# A minibinder against a HEPN domain-containing protein

The binder covers a mostly helical surface on a HEPN domain-containing protein, where nonpolar side chains lie among charged and polar ones. The target sequence shown may be one domain of the full protein. All structures and binding effects described here are computational predictions, with no experimental measurements behind them.

Target sequence: MGKELALAEIEIAEEKLEAFLDDRKAKRWANATVNLYFALEHAVKALLASVGIEPKSHEGVKIMFSMHFIKSGAVSPKIGRYLGNLYDRRTTAEYSPLRRSEFTEEEVKAYSEWVKEALLEILPLLNKNKVPADKIKYLIEKI

Starting binder, 63 residues: MTLKELAKYVKKDNPDITKEQLIKFLRWIRNGEYDKVEDFLQKFNVSSSLFFDIYEYAMDKFL

Predicted structure:
Amino acid sequence: MGKELALAEIEIAEEKLEAFLDDRKAKRWANATVNLYFALEHAVKALLASVGIEPKSHEGVKIMFSMHFIKSGAVSPKIGRYLGNLYDRRTTAEYSPLRRSEFTEEEVKAYSEWVKEALLEILPLLNKNKVPADKIKYLIEKI
Amino acid sequence: MTLKELAKYVKKDNPDITKEQLIKFLRWIRNGEYDKVEDFLQKFNVSSSLFFDIYEYAMDKFL
């Protein structure tokens, strides 16, 4: 049951990474940021689902990710900081339309590197929990 | 980073969070009182980046 949800979350993460590649090509830096954030959020949700956890809220995702993977040392604390910083920046992209032109290629490049680092730590954990994410492994090389 | 420094850092974006409230929040994090942690984040509209900074302090420094 959790495996089904985890695989569904992975599929969404894959779609967001592909959307990011399109955004980068089109130089849509605000959209690129939004899609990078959602790629990471859905990967985190997949990881939580793989161990039977389905948070009901954004705060629940942060708290449960921290408790189960950061506190235990399974995931580096910097991954939490990436998730939090991307969430805050995504909020600007979605709720501050006059600020969308402030998003830059340079910051998006940094965000893509953060997401790559995070996925490299998350993918082995998903594999250990028998949730295959082979397409994400391929997409990491492109972002 | 000391608790005094963390409290000053937190007040930059959340001037209505008192040091006493921050100490309670840190204890809730340490003790796994997740409903209270969630309620606090929503009540004060604590940013996601600030949450992870406080969380790291709670795990590394706060006893």

At the start, helix 3 of the binder lies against the target's E59, I63 and M67, while helix 4 runs across a patch that includes the target's K62, S66, G84 and D88. Each round makes one or more substitutions in the best design so far and is compared with that design. Substitutions always refer to the binder.

## The contact faces of helices 3 and 4

Round 1 tests Y34->D/F52->L, which is predicted to be a regression from the starting design. Before the change, the binder's Y34 rests on the target's I63 and M67, and its F52 sits among the target's K62, I70, G80, L83 and G84. The variant has no reliably modelled position on the target. Putting a charge beside nonpolar residues and shrinking a well-surrounded ring could each be costly, but their effects cannot be separated. Neither substitution is kept.

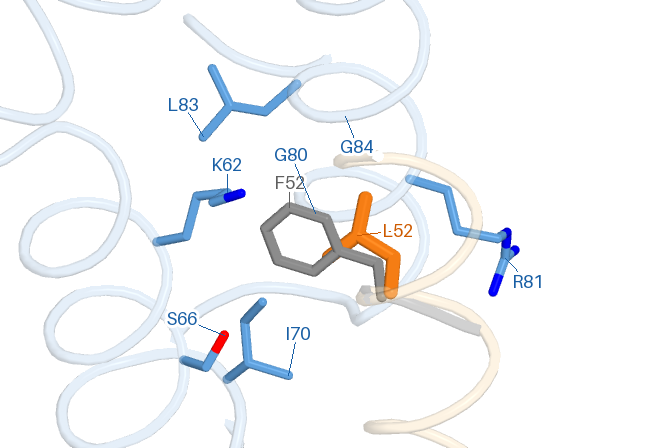
F52->L, with the variant laid onto the earlier design's pose, showing the old side chain in gray, the new one in orange and target residues including K62, I70, L83 and G84 in blue. Only one of the repeated predictions is pictured each time, with dashes for its possible hydrogen bonds; the text goes by what most predictions agree on, which may be fewer bonds.

In round 2, the M59->I variant is modelled to bind far more favorably than the starting design. Methionine and isoleucine both lie against the target's K71 from this helix 4 position. Elsewhere, the binder's F51 gains contact with the target's S66, and its Y55 with the target's K71. The stiffer, branched isoleucine may help seat the helix, although these modest contact changes do not fully explain so large a gain. I59 is carried forward.

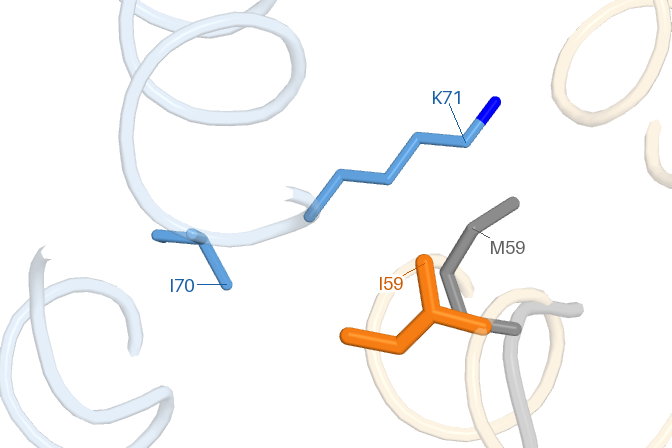
M59->I beside the target's I70 and K71.

Round 3 makes F51->L, and predicted affinity falls far below that of the best design so far. The phenylalanine, on helix 4, lies across the target's K62, I63 and S66; with leucine, the model finds no dependable arrangement of the complex. Leucine is still hydrophobic, so the site seems to need the size or flat face of a ring as well. F51 stays.

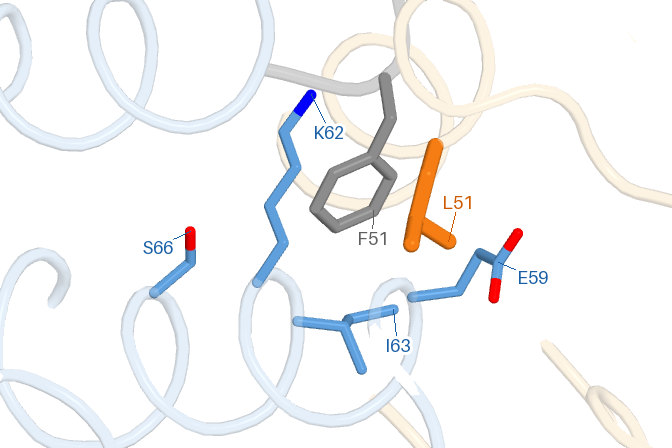
F51->L with the target's E59, K62, I63 and S66.

For L41->I/Y55->N in round 4, the takeaway is that predicted binding deteriorates. On helix 3, L41 touches the target's E59 and I63, whereas isoleucine reaches only I63. On helix 4, Y55 rests against the target's S66 and K71, whereas the small, polar asparagine only grazes S66 and I70. Both positions lose packing, so either could be responsible, and the pair is dropped.

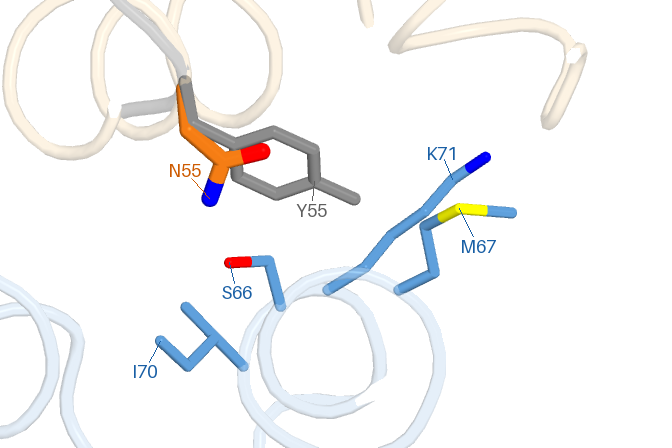
Y55->N with the target's S66, M67, I70 and K71.

Round 5 introduces Q42->E, whose computed effect on binding is essentially nil. This helix 3 residue only brushes the target's E59, as glutamine or as glutamate. Like charges might repel, but the contact is probably too marginal for that to matter. Q42 is retained.

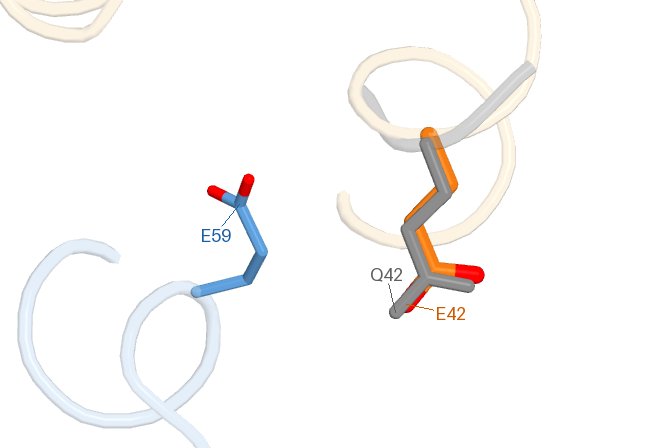
Q42->E near the target's E59.

Round 6 brings L41->Q/F52->Q, a large predicted regression from the best design so far. The binder's L41 had covered the target's E59 and I63, and its F52 had occupied the site around the target's I70 and L83. With glutamines in their place, the binder's placement becomes uncertain. Burying polar amides without hydrogen-bond partners is a plausible cost at either position. Both are discarded.

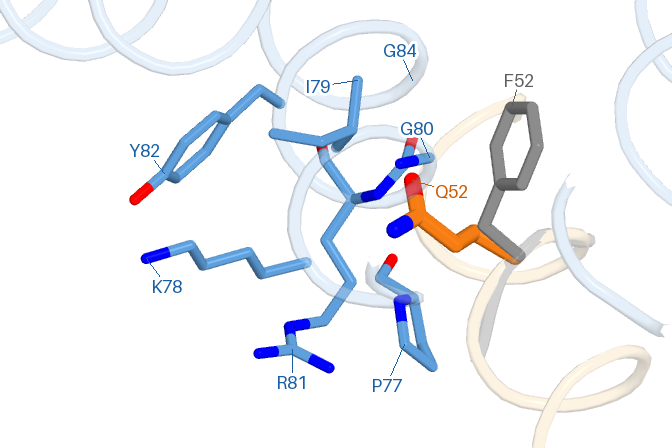
F52->Q, with the variant laid onto the earlier design's pose, near the target's P77, G80, R81 and G84.

## The aromatic positions and their neighbors

In round 7, the F51->Y variant is modelled to bind more favorably than the best design so far. Tyrosine preserves the ring's packing on the target's K62, I63 and S66 and adds a hydrogen bond to S66. The binder's V37 and Y55 also pick up the target's M67, while Y55 loses the target's K71. The gain probably comes from keeping the ring while offering a polar partner to the serine. Y51 joins I59 in the design.

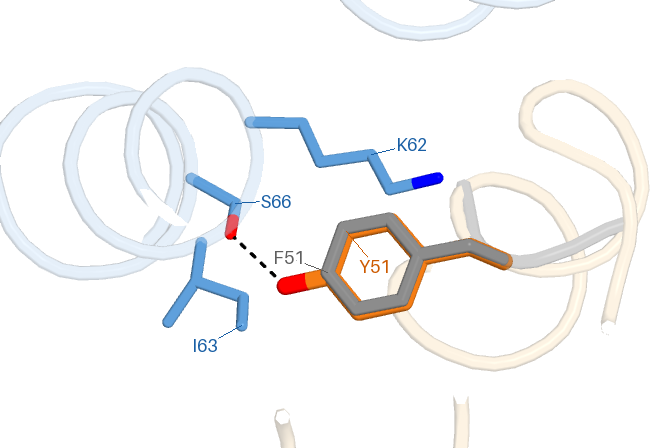
F51->Y against the target's K62, I63 and S66.

With F52->A/E56->L in round 8, predicted affinity is greatly diminished. Alanine is too short to replace the ring that reaches the target's I70 and L83. One helical turn along, the binder's E56 had touched the target's P77 and formed a salt bridge with R81, which leucine cannot make. No trustworthy complex emerges, and either loss might account for that. The pair is not kept.

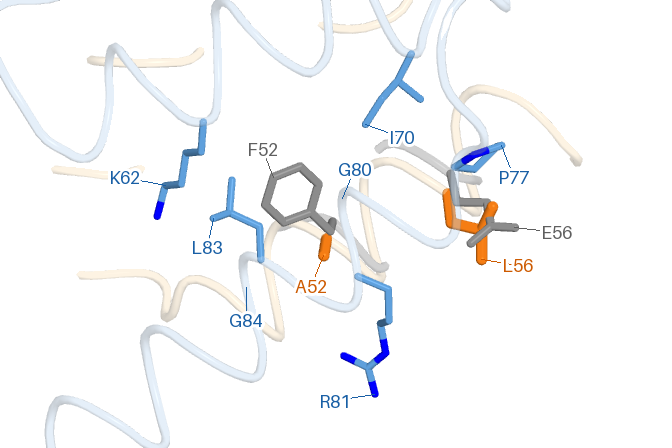
F52->A/E56->L with target residues including I70, P77, R81 and L83.

Round 9 tries Y34->H, and predicted binding holds steady. At this helix 3 position, tyrosine now contacts the target's I63, M64 and M67, while histidine keeps only the methionines. The binder's Y55 regains the target's K71, and its V37 loses the target's M67. Reaching I63 from position 34 thus appears dispensable. With no clear gain, Y34 remains.

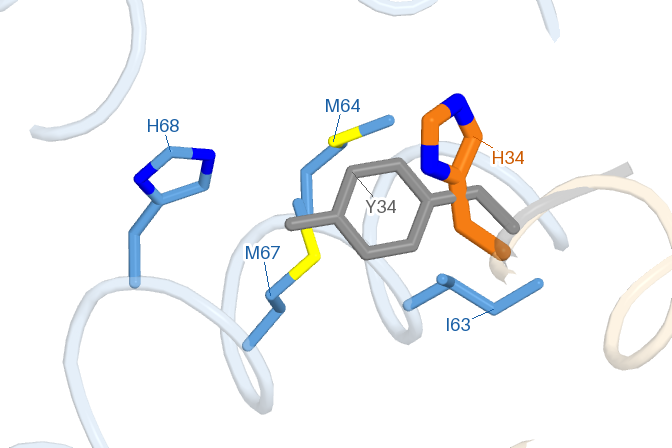
Y34->H with the target's I63, M64, M67 and H68.

In round 10, the computed effect of Y34->P/Y55->V on binding is favorable. Proline gives up the target's I63 but still nestles against M64 and M67. Valine keeps contact with the target's S66, shedding the tyrosine's hydrogen bond to the S66 backbone and its packing on M67 and I70.

The lost contacts do not explain an improvement. Proline may steady the backbone near the start of helix 3, or smaller nonpolar side chains may let the helices settle better, but neither substitution can be credited alone. Both are carried forward.

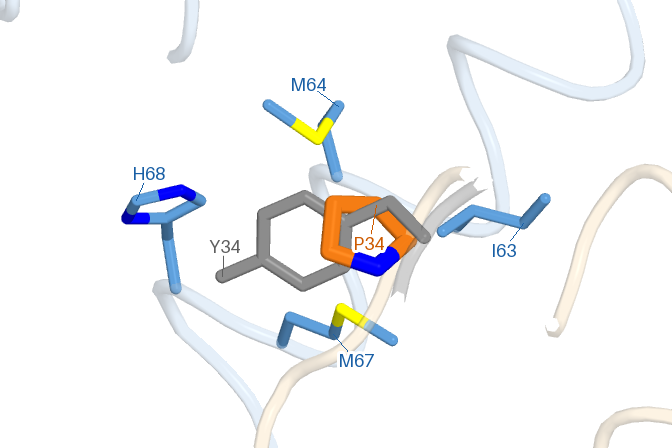
Y34->P with the target's I63, M64, M67 and H68.

## Helix 2 and positions along helices 3 and 4

Round 11 tests Q42->N, with no appreciable predicted change from the best design so far. The shorter amide skims the target's E59 just as glutamine does. As with glutamate earlier, the result suggests that this position contributes little. The design keeps Q42.

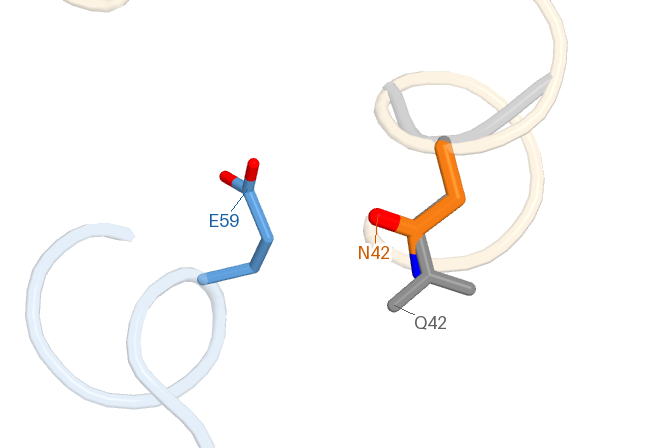
Q42->N near the target's E59.

In round 12, the R30->K variant is modelled to bind about as favorably as the best design so far. This helix 2 residue hydrogen-bonds to the target's K71 through its backbone, both before and after. Exchanging one long, positive side chain for another would be expected to leave such a bond alone. R30 stays.

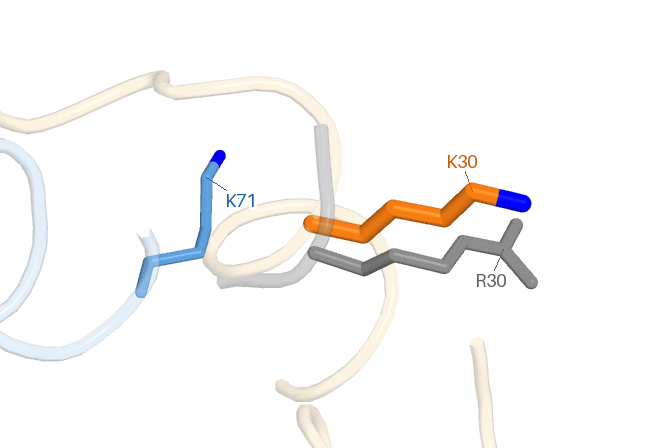
R30->K beside the target's K71.

With S49->G in round 13, predicted affinity is retained. On helix 4, serine touches the target's N85 and hydrogen-bonds to D88 through both its side chain and its backbone. Glycine keeps only the backbone bond, which suggests that the hydroxyl adds little, perhaps because water can take its place. The substitution is not adopted.

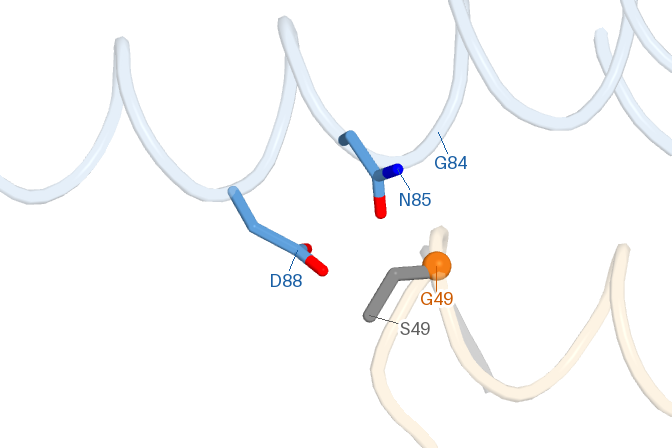
S49->G with the target's G84, N85 and D88.

Round 14 makes Y51->D, and predicted binding deteriorates sharply. Tyrosine had covered the target's K62, I63 and S66 and hydrogen-bonded to the serine; with aspartate, the model cannot place the binder with confidence. The nearby lysine evidently does not compensate for losing the ring and bringing a charge next to I63. Together with the leucine result, this points to a need for an aromatic side chain. Y51 is kept.

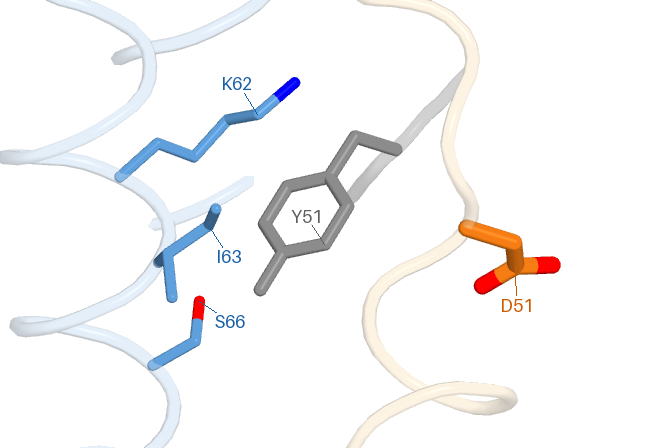
Y51->D with the target's K62, I63 and S66.

In round 15, the computed effect of N31->D is negligible. Asparagine and aspartate on helix 2 each make only glancing contact with the target's K71. The opposite charges could attract, but no salt bridge appears in the model. N31 remains.

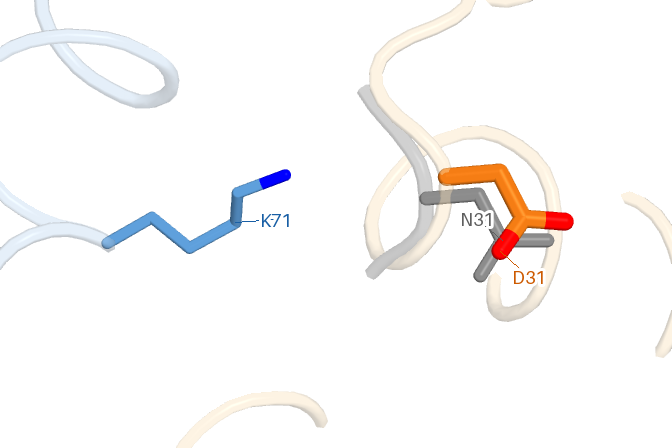
N31->D near the target's K71.

Round 16 pairs I29->M/P34->G, a predicted regression from the best design so far. On helix 2, isoleucine scarcely meets the target's K71, while methionine gains a backbone hydrogen bond to it. On helix 3, proline's packing against the target's M64 and M67 gives way to faint glycine contacts with I63 and M67. Lost packing and a looser backbone are a plausible cause, but replacing I29 could also disturb the binder's fold. Neither is kept.

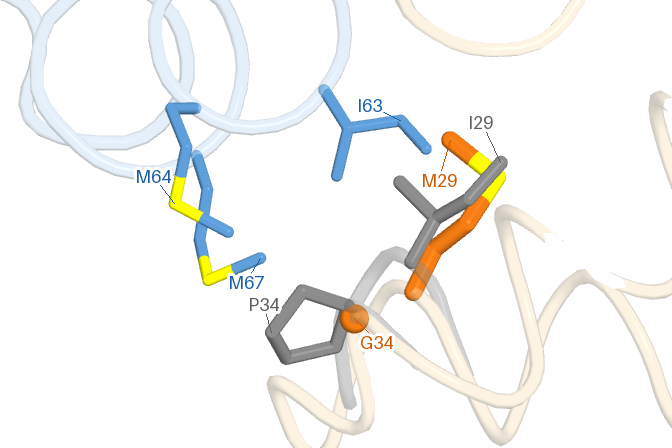
P34->G, from the I29->M/P34->G variant, with the target's I63, M64 and M67.

In round 17, the D16->G/Q42->N variant is modelled to bind much like the best design so far. Position 16 lies in a binder loop and has no lasting contact with the target in either form. Asparagine at 42 again just brushes the target's E59. The outcome fits the minor interface role of both positions, and the design is left unchanged.

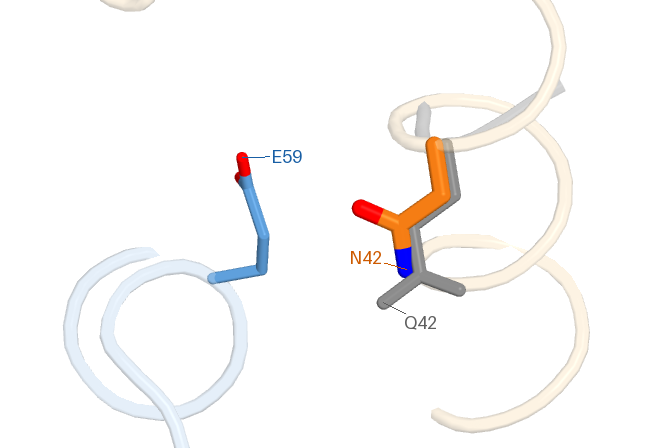
Q42->N, from the D16->G/Q42->N variant, near the target's E59.

With N31->A in round 18, predicted affinity stays about level. Alanine, like asparagine, makes only fleeting contact with the target's K71. Amide, acid and methyl side chains all behave alike here, so the position appears tolerant. N31 is retained.

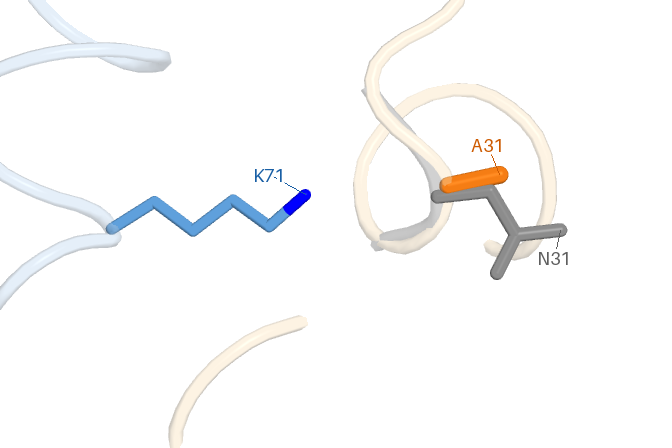
N31->A near the target's K71.

## The whole interface

The best design overall comes from round 10 and carries Y34->P/F51->Y/Y55->V/M59->I. It is predicted to bind far better than the starting design, and its interface is modelled with confidence.

Final binder: MTLKELAKYVKKDNPDITKEQLIKFLRWIRNGEPDKVEDFLQKFNVSSSLYFDIVEYAIDKFL

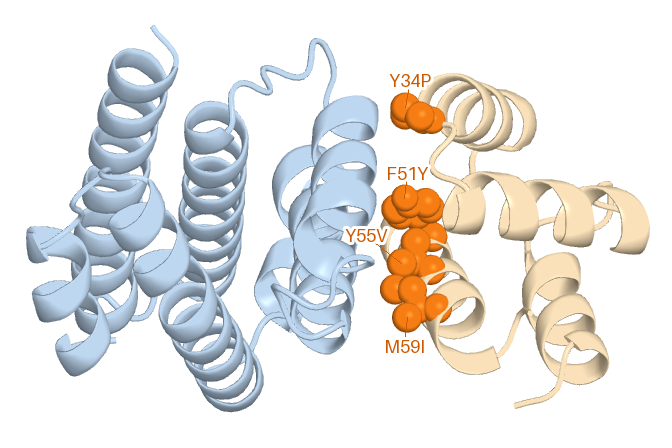
The whole final complex, with the target in pale blue, the binder in pale orange and the side chains that differ from the start as orange spheres.

The predictions favor an interface centered on the binder's helix 4. Position 51 needs an aromatic ring over the target's K62 and I63, preferably tyrosine, which also bonds to S66. Phenylalanine at 52 fills the site lined by the target's K62, F65, I70, G80, L83 and G84. Every variant replacing it fares worse, though each also carries another substitution. Isoleucine at 59, against the target's I70 and K71, is strongly preferred to methionine.

Around this center, the models favor compact nonpolar side chains: proline at 34 on the target's M64 and M67 together with valine at 55 on S66. The binder's V37 and L41 cover the target's I63. Polar contacts persist from the binder's E38 to the target's S57, from S48 to the target's K62 and D88, and from E56 to the target's R81, although their individual worth is not established.

Binder positions 30, 31, 42 and 49 tolerate the substitutions tried, with no predicted gain. Above all, the predictions argue against losing the ring at 51. Less directly, through paired substitutions, they disfavor smaller or polar residues at 52, aspartate or glycine at 34, replacing leucine at 41, and asparagine at 55.